# Lab Notebook: An Antibody Fv Against a Bacterial Dihydroneopterin Aldolase

The target is dihydroneopterin aldolase from a Marinimicrobia bacterium, an enzyme of folate biosynthesis; the chain shown may be one domain of it. The binder is an antibody Fv, with heavy chain HC and light chain LC. No laboratory measurement stands behind these notes: the structures are computed, and each effect is called from a structure prediction model's own rating of the interface.

Target sequence: MYKFLIKEIKIFGYHGVYQEEIKNGQNFYITISYKNILNKKSTIKLENTIDYSEVVKIVSKRFNFRRYNLMENLSKDIHSDIKNNFNVKDLSVEIKKHNPAVGNDVKYISTIYNG

Starting design: VH: EVQLQQSGPELVKPGASVKMSCKASGYTFTYSYMHWVKQKPGQGLEWIGYIDTDNGKTKYNEKFKGKATLTSDKSSSTAYMELSSLTSEDSAVYYCARPQQRDYWGQGTLVTVSA VL: DIVMTQSPATLSVTPGDRVSLSCRASQSIGDELHWYRQKSHESPRLLIKYAKFLESGIPSRFSGSGSGSDFTLSINSVEPEDVGVYYCQNALYGVSTFGSGTKLEIK

Modelled complex:
Amino acid sequence: MYKFLIKEIKIFGYHGVYQEEIKNGQNFYITISYKNILNKKSTIKLENTIDYSEVVKIVSKRFNFRRYNLMENLSKDIHSDIKNNFNVKDLSVEIKKHNPAVGNDVKYISTIYNG
Amino acid sequence: EVQLQQSGPELVKPGASVKMSCKASGYTFTYSYMHWVKQKPGQGLEWIGYIDTDNGKTKYNEKFKGKATLTSDKSSSTAYMELSSLTSEDSAVYYCARPQQRDYWGQGTLVTVSA
Amino acid sequence: DIVMTQSPATLSVTPGDRVSLSCRASQSIGDELHWYRQKSHESPRLLIKYAKFLESGIPSRFSGSGSGSDFTLSINSVEPEDVGVYYCQNALYGVSTFGSGTKLEIK
């Protein structure tokens, strides 16, 4: 069983509750990880794998469908969209924001939804 | 920069059909949705529906089911709307729009149905 | 379906006046309310998103308030260039239903 990682799909958007986020927008970085589901006798072939570009499209379409106040809800809906289109195990959706307005030298804050 | 360029004005006879286009540039066409809006002369805006420009799935305002057909062509980044069985009630300006991200509208297509 | 009701239908004003335009939704739509202005022979232009956030490039004399089902667009000092029709738009669940519009004109 293989683990797959699509790291840091970069999408500009206006998600969040702060006025600066809604007015000005920012880049978001979305990481998708999952395990494939194959029968016990399957050899990995192109026809048995998920097209990564289709996962990126699903993520982007959900991201661009409407504005979300909370990353928790956006990550949950992205997770559901992927589950509805692909048969995968251990699906994880991470949404990352850089340079948060918090104290100390925090590089980023992430929301991770595993199901 | 994002641009939505619509096809030119149409003068058509009652009972005919017309197909208009909306060519998108400045963003990834298949990562978003395209909306269509009707405006009769001197009247307000009516939402017709939207299309998922990647997979072709649509949602219509019930008033426009059977009147309007939304399609798209990924390779040319172009959305289309066809109006069938035209009557004078279909004489209007028709806009394409991308409203839920950075809001963009096409310049409108004037359809005139004349006896 | 959610019906968007705007009032008044027409508003005639003098430059410098403070004006308020009303929009009411038939059900709560939270903050999923946008305001557009359409000038004669132009496409609609987004003014205010999510009830209260000014779109980039829109003058600060425009402001929005309200939530749930009752919303207001305010212009604190009307200028001649503000003539046009103002529409509120419900965007709940990805739809784009519009109100009937308020025409703003200069006396």
């Amino acid at each position: 069983m293989y683990k797959f990682l699509i790291k840091e799909i970069k999408i500009f958007g206006y998600h969040g509750v702060y006025q600066e986020e809604i007015k000005n927008g920012q880049n978001f970085y979305i990481t998708i990880s999952y395990k494939n589901i194959l029968n016990k006798k399957s050899t990995i072939k192109l026809e048995n794998t998920i097209d990564y570009s289709e996962v990126v499209k699903i993520v982007s379409k959900r991201f661009n469908f409407r504005r979300y106040n909370l990353m928790e809800n956006l990550s949950k809906d992205i997770h559901s969209d992927i589950k509805n289109n692909f048969n995968v195990k251990d699906l994880s959706v991470e949404i990352k924001k850089h340079n948060p307005a918090v104290g100390n030298d925090v590089k980023y804050i992430s929301t991770i939804y595993n199901g | 920069e994002v641009q939505l360029q619509q096809s030119g004005p149409e003068l058509v006879k009652p009972g005919a059909s017309v197909k208009m286009s909306c060519k998108a540039s400045g963003y990834t066409f298949t990562y978003s949705y395209m909306h269509w809006v009707k405006q009769k002369p001197g009247q307000g805006l009516e939402w017709i529906g939207y299309i998922d420009t990647d997979n072709g799935k649509t949602k219509y305002n019930e008033k426009f089911k059977g009147k309007a057909t939304l399609t798209s062509d990924k390779s040319s980044s172009t959305a289309y709307m066809e109006l069938s069985s035209l009557t004078s009630e279909d004489s209007a300006v028709y806009y394409c729009a991308r409203p839920q991200q950075r809001d963009y509208w096409g310049q409108g297509t004037l359809v005139t149905v004349s006896a | 379906d959610i019906v968007m009701t705007q009032s008044p239908a027409t508003l005639s004003v003098t430059p410098g006046d403070r004006v308020s335009l009303s929009c009411r939704a038939s059900q709560s739509i939270g903050d999923e309310l946008h305001w557009y202005r359409q000038k004669s022979h132009e496409s609609p232009r987004l003014l205010i998103k999510y009830a209260k956030f000014l779109e980039s490039g829109i003058p600060s004399r425009f402001s929005g308030s309200g939530s749930g089902s009752d919303f207001t667009l305010s212009i604190n000092s009307v200028e001649p260039e503000d003539v046009g029709v103002y529409y509120c738009q419900n965007a709940l669940y990805g739809v784009s239903t519009f109100g009937s519009g308020t025409k703003l004109e200069i006396k």

Numbering runs sequentially along each chain shown. The site on the target combines helical residues (Q19, I22, K23, E54, V56, K57, S60, K61, F63, N64, F65) with strand residues F12 and G13 and loop residues Y14, R66, R67 and N69. It is rich in positive charge, with greasy and aromatic patches between.

In the starting design, HC covers the K57/K61 helix and F65, while LC reaches R66, R67, Q19 and I22. HC D52 and D54 form salt bridges with the target's lysines. This is the first working design.

## 1. HC T30Y + HC Y33I

Both edits sit in CDR-H1. T30 lies at the edge of the interface, only lightly in contact with the target's K57 and K61. Y33 rests against K61 and F65.

T30Y + Y33I is predicted to be unfavorable for binding, so the working design stays. Y30 now lies against K57, but I33 keeps only F65. Isoleucine has no aromatic ring, which may leave K61 less well covered.

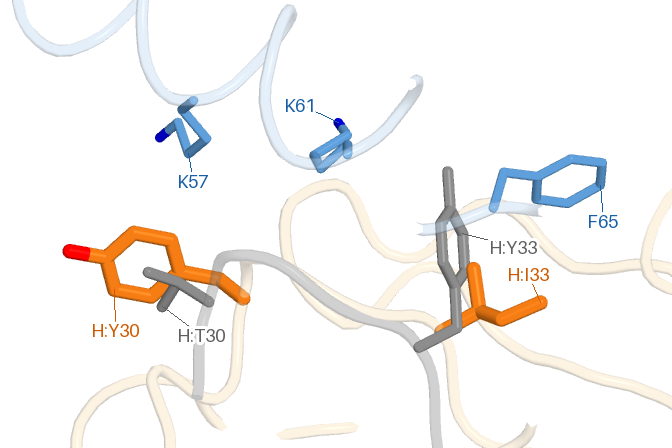
HC T30Y and Y33I near target K57, K61 and F65, with old side chains gray, new ones orange and target residues blue. Here and below, any dashes link polar atoms that lie close in one sampled model; the text goes by what most predictions agree on, which may be fewer bonds.

## 2. HC Y31T + LC Y50F

HC Y31, in CDR-H1, contacts the target's V56, K57 and S60, and its backbone hydrogen-bonds to N64. LC Y50, in CDR-L2, covers R67.

For the Y31T + Y50F variant, the predicted binding affinity declines, and the working design is kept. T31 retains S60 and the backbone bond to N64 but loses V56 and K57. F50 holds R67 and adds I22. The likely weak point is threonine, too small to replace tyrosine's contacts, though the edits are not separated.

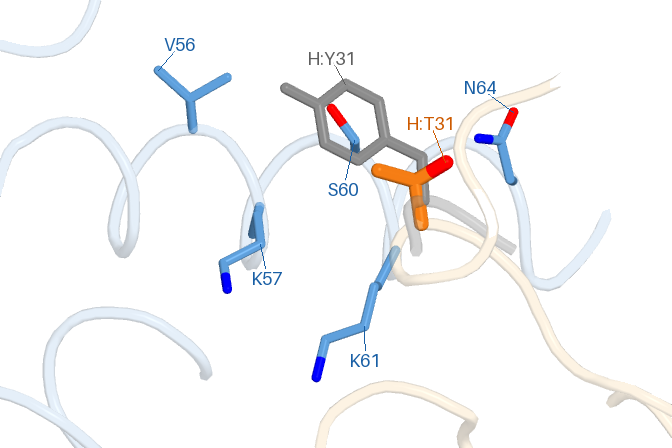
HC Y31T near target V56, K57, S60, K61 and N64.

## 3. HC Y31F + LC F53V

The same HC Y31 changes again, this time keeping its ring. LC F53, in CDR-L2, sits against the target's Q19 and I22.

All told, the Y31F + F53V variant is predicted to bind the target no differently, and the working design does not change. F31 keeps K57, S60 and the backbone bond to N64, losing only V56. V53 keeps Q19 and I22 and adds K23, while LC K49 newly meets I22. Tyrosine's hydroxyl seems to matter little here, unless one edit masks the other.

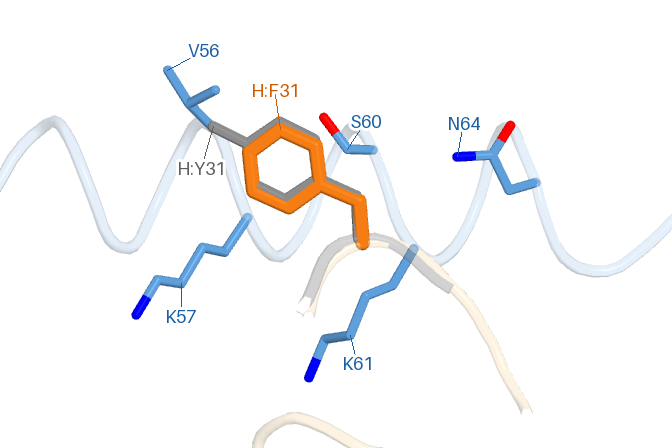
HC Y31F near target V56, K57, S60, K61 and N64.

## 4. HC T30H + LC G94R

HC T30 is still the lightly engaged residue near K57 and K61. LC G94, in CDR-L3, makes slight contact with the target's F65.

For this binder, T30H + G94R is predicted to hinder binding by a large margin; the working design stands. The model gives no pose reliable enough to read new contacts from. One plausible cause is arginine's bulk and positive charge, entering where glycine had no side chain and the target is already basic.

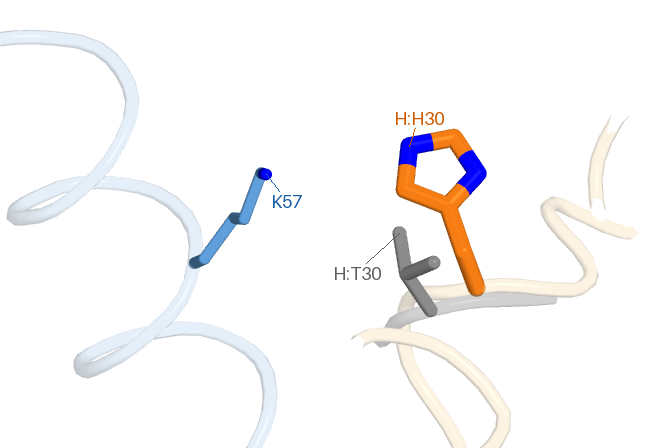
HC T30H near target K57.

## 5. HC Y33R + LC D31N

HC Y33 contacts K61 and F65. LC D31, in CDR-L1, lightly meets the target's R67 and N69.

Y33R + D31N is predicted to be strongly unfavorable for binding, and is not carried forward. No trustworthy new contacts emerge. Both edits make the binder more positive beside a basic surface, so charge repulsion is a reasonable suspicion.

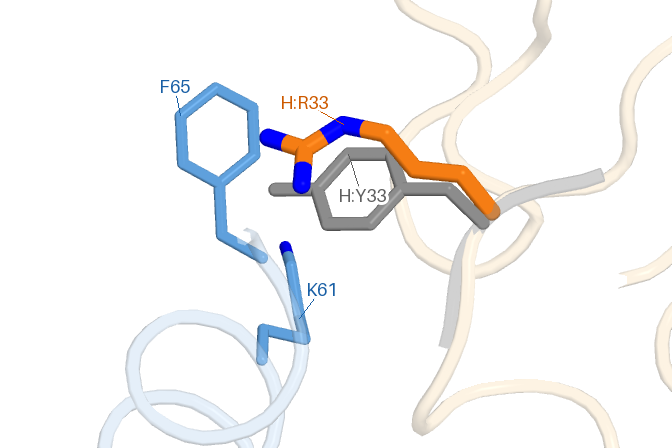
HC Y33R near target K61 and F65.

## 6. HC Y31D + HC Y33K + HC D52N

This mutant changes three HC residues. Y31 covers V56, K57 and S60, with its backbone bonded to N64; Y33 covers K61 and F65; D52, in CDR-H2, forms a salt bridge with K61.

For the Y31D + Y33K + D52N variant, the predicted binding affinity declines sharply, and the working design remains. The interface is too uncertain to read. Two aromatic side chains and one negative charge disappear together, which probably strips the helix of much of its cover, but no single edit can be blamed.

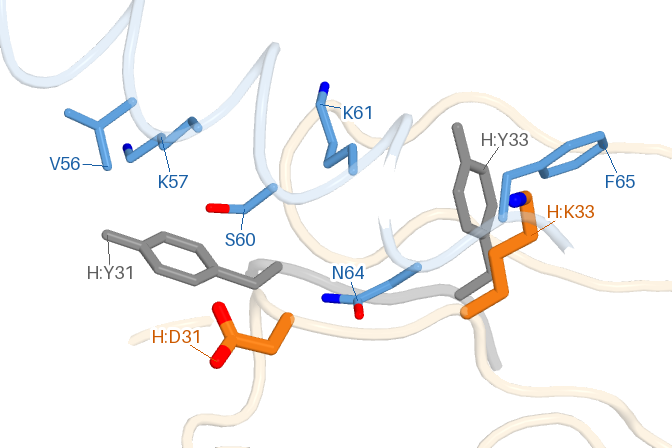
HC Y31D and Y33K, laid onto the earlier design's pose, near target V56, K57, S60, K61, N64 and F65.

## 7. HC Y31D + LC E32D + LC G94F

HC Y31 holds its usual place on the helix. LC E32, in CDR-L1, forms a salt bridge with the target's R66, and LC G94 skims F65.

All told, the Y31D + E32D + G94F variant is predicted to bind the target far more weakly; the working design is retained. Again no dependable contacts can be listed. Aspartate cannot replace tyrosine's aromatic surface, and phenylalanine may crowd the space at G94, but the contributions are not separable.

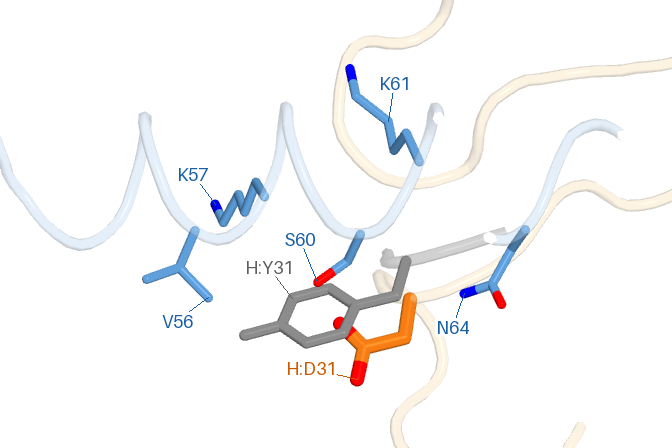
HC Y31D, laid onto the earlier design's pose, near target V56, K57, S60, K61 and N64.

## 8. HC T30V + LC L92Y

HC T30 again starts with only light contact to K57 and K61. LC L92, in CDR-L3, has no steady contact with the target.

For this binder, T30V + L92Y is predicted to help binding, and the mutant becomes the working design. V30 now rests against K57, while Y92 still has no steady target contact. Valine's greasy side chain may suit the carbon-rich part of the lysine, though an indirect effect of Y92 cannot be excluded.

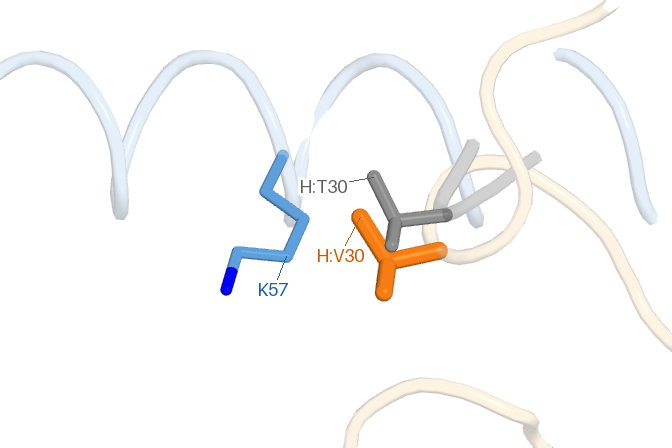
HC T30V near target K57.

## 9. HC Y31I + HC D54Y

From the new working design, HC Y31 contacts K57 and S60, with its backbone bonded to N64. HC D54, in CDR-H2, bridges K57 and K61, despite lying near the like-charged E54 of the target.

Y31I + D54Y is predicted to be unfavorable for binding, so it is dropped. I31 keeps all the listed contacts of Y31. Y54 hydrogen-bonds to E54 and touches K57, I58 and K61, and HC Y33 gains a hydrogen bond to K61. The loss of D54's negative charge between two lysines is the likelier cost.

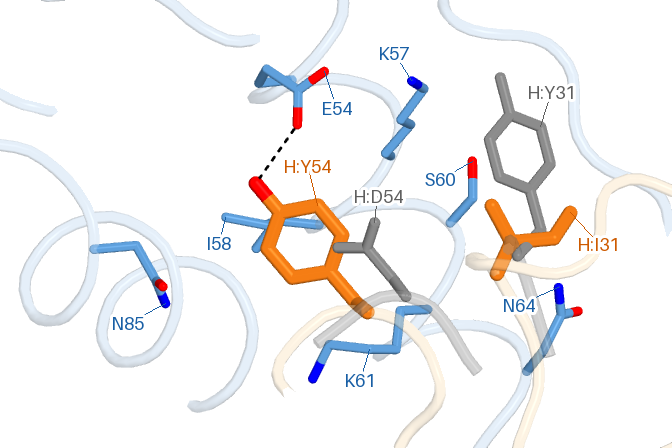
HC Y31I and D54Y near target E54, K57, I58, S60, K61, N64 and N85.

## 10. HC Y31R + HC D54F + HC Q101M

Y31 and D54 have the roles just described. HC Q101, in CDR-H3, hydrogen-bonds through its side chain to the backbone of the target's Y14 and F63, and rests on N64.

For the Y31R + D54F + Q101M variant, the predicted binding affinity falls steeply, and the working design stays. No pose is firm enough to describe. The mutant adds a positive charge and removes a negative one beside lysines, a poor match on charge alone.

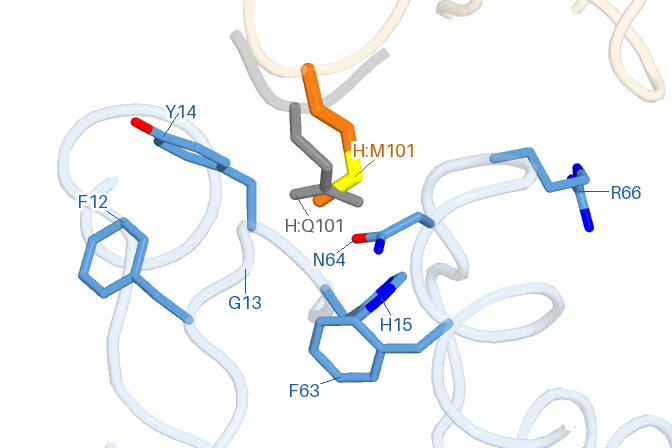
HC Q101M near target F12, G13, Y14, H15, F63, N64 and R66.

## 11. HC Y33G + HC R102Q

HC Y33 lies on K61 and F65. HC R102, in CDR-H3, only grazes the target's Y14.

All told, the Y33G + R102Q variant is predicted to bind the target more weakly, and it is set aside. G33 has no steady target contact, and Q102 lightly meets F12 and N64. HC Q101 now contacts Y14, while LC F53 loses K23. Glycine has no side chain to cover K61 and F65, the simplest explanation.

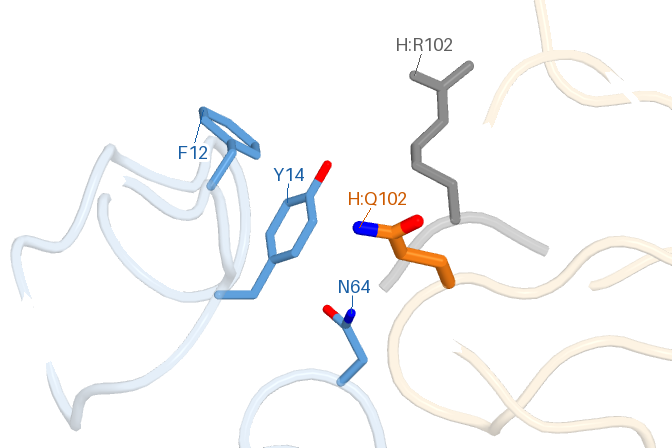
HC R102Q near target F12, Y14 and N64.

## 12. HC D54Q + LC F53W

HC D54 makes its salt bridges with K57 and K61. LC F53 contacts Q19, I22 and K23.

For this binder, D54Q + F53W is predicted to hinder binding severely, leaving the working design in place. The new interface cannot be read with confidence. Glutamine is polar but uncharged, so it cannot form D54's salt bridges; the larger tryptophan may also contribute.

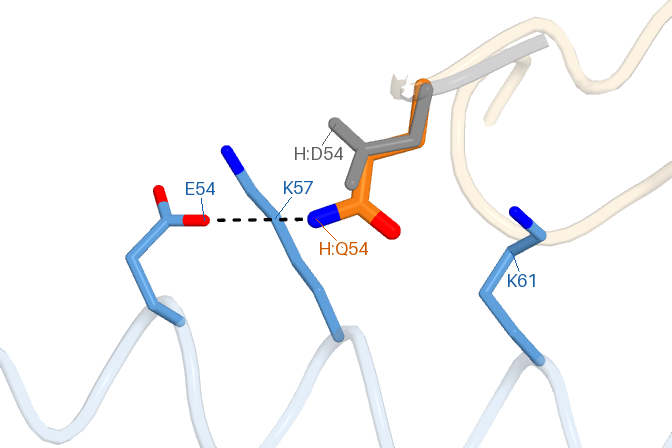
HC D54Q near target E54, K57 and K61.

## 13. HC Q101V + LC E32W

HC Q101 bonds to the backbone of Y14 and F63 and touches N64. LC E32 pairs with R66.

Q101V + E32W is predicted to be unfavorable for binding, and the working design holds. V101 has only light contact with F12, Y14 and N64, while W32 lies against R66 and R67. Valine's side chain cannot form hydrogen bonds, which probably accounts for part of the loss.

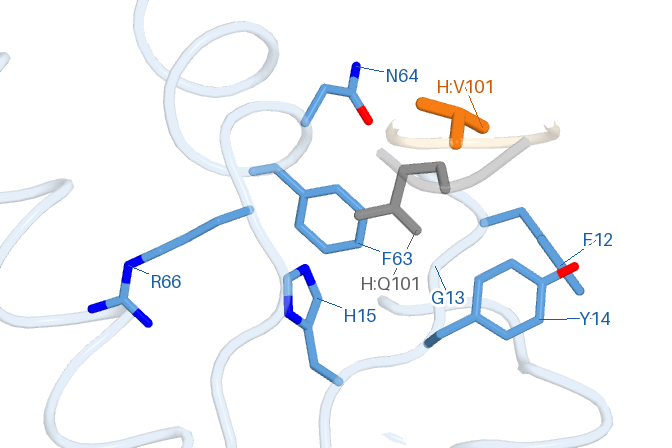
HC Q101V near target F12, G13, Y14, H15, F63, N64 and R66.

## 14. HC Y50R + LC Y93L

HC Y50, in CDR-H2, covers F65. LC Y93, in CDR-L3, meets the same target residue lightly.

For the Y50R + Y93L variant, the predicted binding affinity declines, and the working design is unchanged. R50 and L93 each make only slight contact with F65. HC Q101 gains Y14, but HC D54 loses its close contact with K61. Replacing an aromatic ring with a charged chain probably weakens the cover over F65.

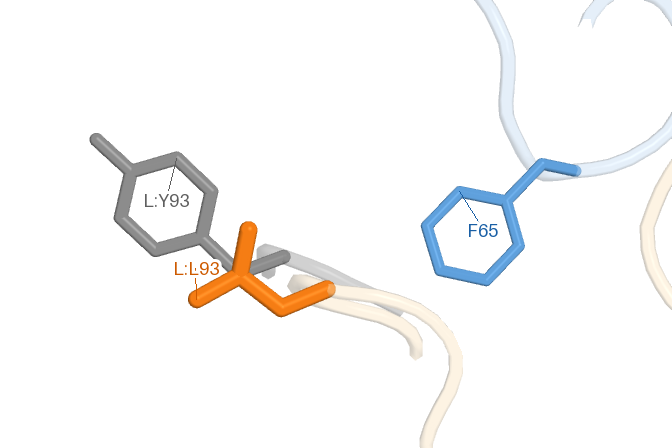
LC Y93L near target F65.

## 15. LC E32D + LC Y93D

LC E32 forms its salt bridge with R66, and LC Y93 lightly touches F65.

All told, the E32D + Y93D variant is predicted to bind the target more strongly, and it becomes the working design. D32 has no steady target contact, D93 lightly meets F65 and R66, and LC D31 loses a salt bridge with R67. These contacts do not explain the gain, although a negative charge at 93 at least suits nearby R66.

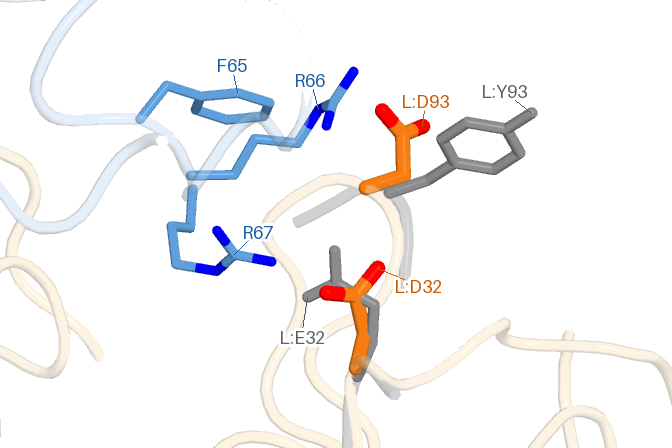
LC E32D and Y93D near target F65, R66 and R67.

## 16. HC Y33V + LC Y50Q + LC G94W

HC Y33 covers K61 and F65, LC Y50 covers I22 and R67, and LC G94 lightly meets F65 and R66.

For this binder, Y33V + Y50Q + G94W is predicted to hinder binding greatly, and the working design remains. V33 has no steady contact. Q50 bonds to R67 and its backbone, and W94 lies on F65. HC Q101 and R102 gain contacts, but HC V30, Y50 and D52 lose K57, F65 and K61 respectively. The new polar bonds seem not to compensate for this lost cover.

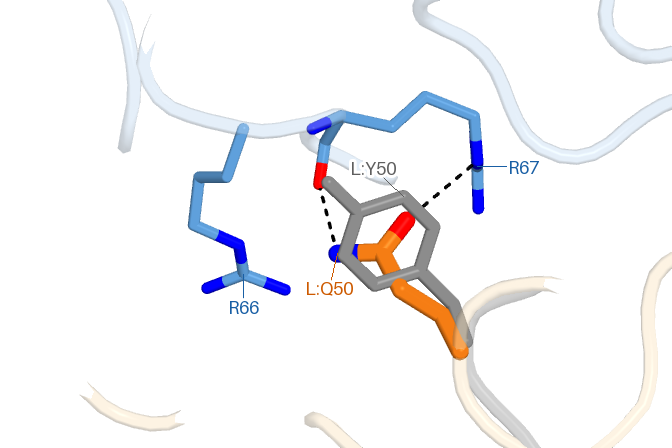
LC Y50Q near target R66 and R67, with the old binder laid onto the new pose.

## 17. HC S32F + LC G30D + LC D31Q

HC S32, in CDR-H1, brushes the target's N64. LC G30 and D31, in CDR-L1, have no steady target contact.

S32F + G30D + D31Q is predicted to be favorable for binding, and the mutant becomes the working design. F32 rests against N64, D30 hydrogen-bonds to N69, and Q31 to Q19. LC D32 now pairs with R67, LC Y50 reaches Y14, and LC K49 trades a bond to K23's backbone for one to Y14. The added polar contacts offer a plausible reason, but the edits are not separated.

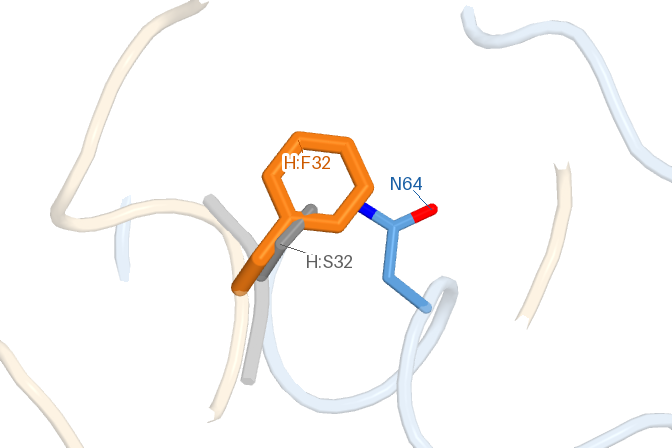
HC S32F near target N64.

## The final design

This last mutant is the overall best, predicted to bind far more strongly than the start. It carries HC T30V and S32F, with LC G30D, D31Q, E32D, L92Y and Y93D.

Final design: VH: EVQLQQSGPELVKPGASVKMSCKASGYTFVYFYMHWVKQKPGQGLEWIGYIDTDNGKTKYNEKFKGKATLTSDKSSSTAYMELSSLTSEDSAVYYCARPQQRDYWGQGTLVTVSA VL: DIVMTQSPATLSVTPGDRVSLSCRASQSIDQDLHWYRQKSHESPRLLIKYAKFLESGIPSRFSGSGSGSDFTLSINSVEPEDVGVYYCQNAYDGVSTFGSGTKLEIK

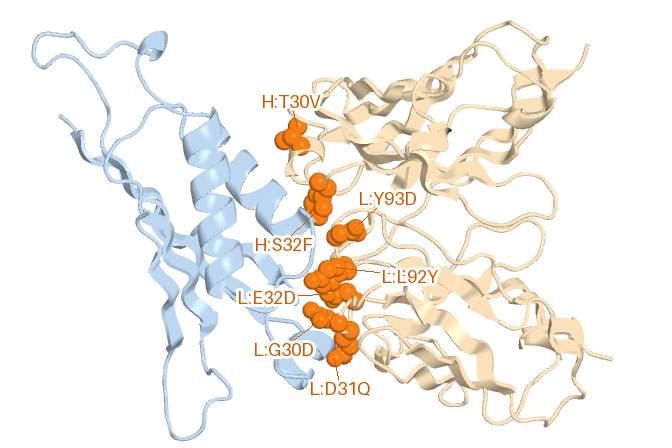
The whole final complex, with the target pale blue, the binder pale orange and the side chains that differ from the start shown as orange spheres.

## What this target wants from a binder

The predictions favor an HC surface that combines aromatic rings with negative charge. Y33 is best left as tyrosine over K61 and F65: every replacement tried accompanies a loss, though always with other edits. At 31, tyrosine or phenylalanine looks suitable, while small or charged replacements appear only in weaker mutants. Y50 should keep its ring over F65. D54 should stay negative near K57 and K61, and D52 probably should too. Q101 should keep its side-chain hydrogen bonds to the target's backbone. A small greasy residue at 30 and phenylalanine at 32 look useful, with the credit shared.

On LC, Y50 favors a tyrosine, and F53 tolerates valine better than tryptophan, as far as paired edits can tell. Polar or acidic residues at 30 to 32 suit the surface around Q19, R67 and N69, and aspartate at 93 is acceptable near R66. Glycine at 94 is the cautious choice, since every larger residue there comes with a large predicted loss. Above all, avoid adding positive charge against this basic site, or giving up aromatic cover for a few new polar bonds.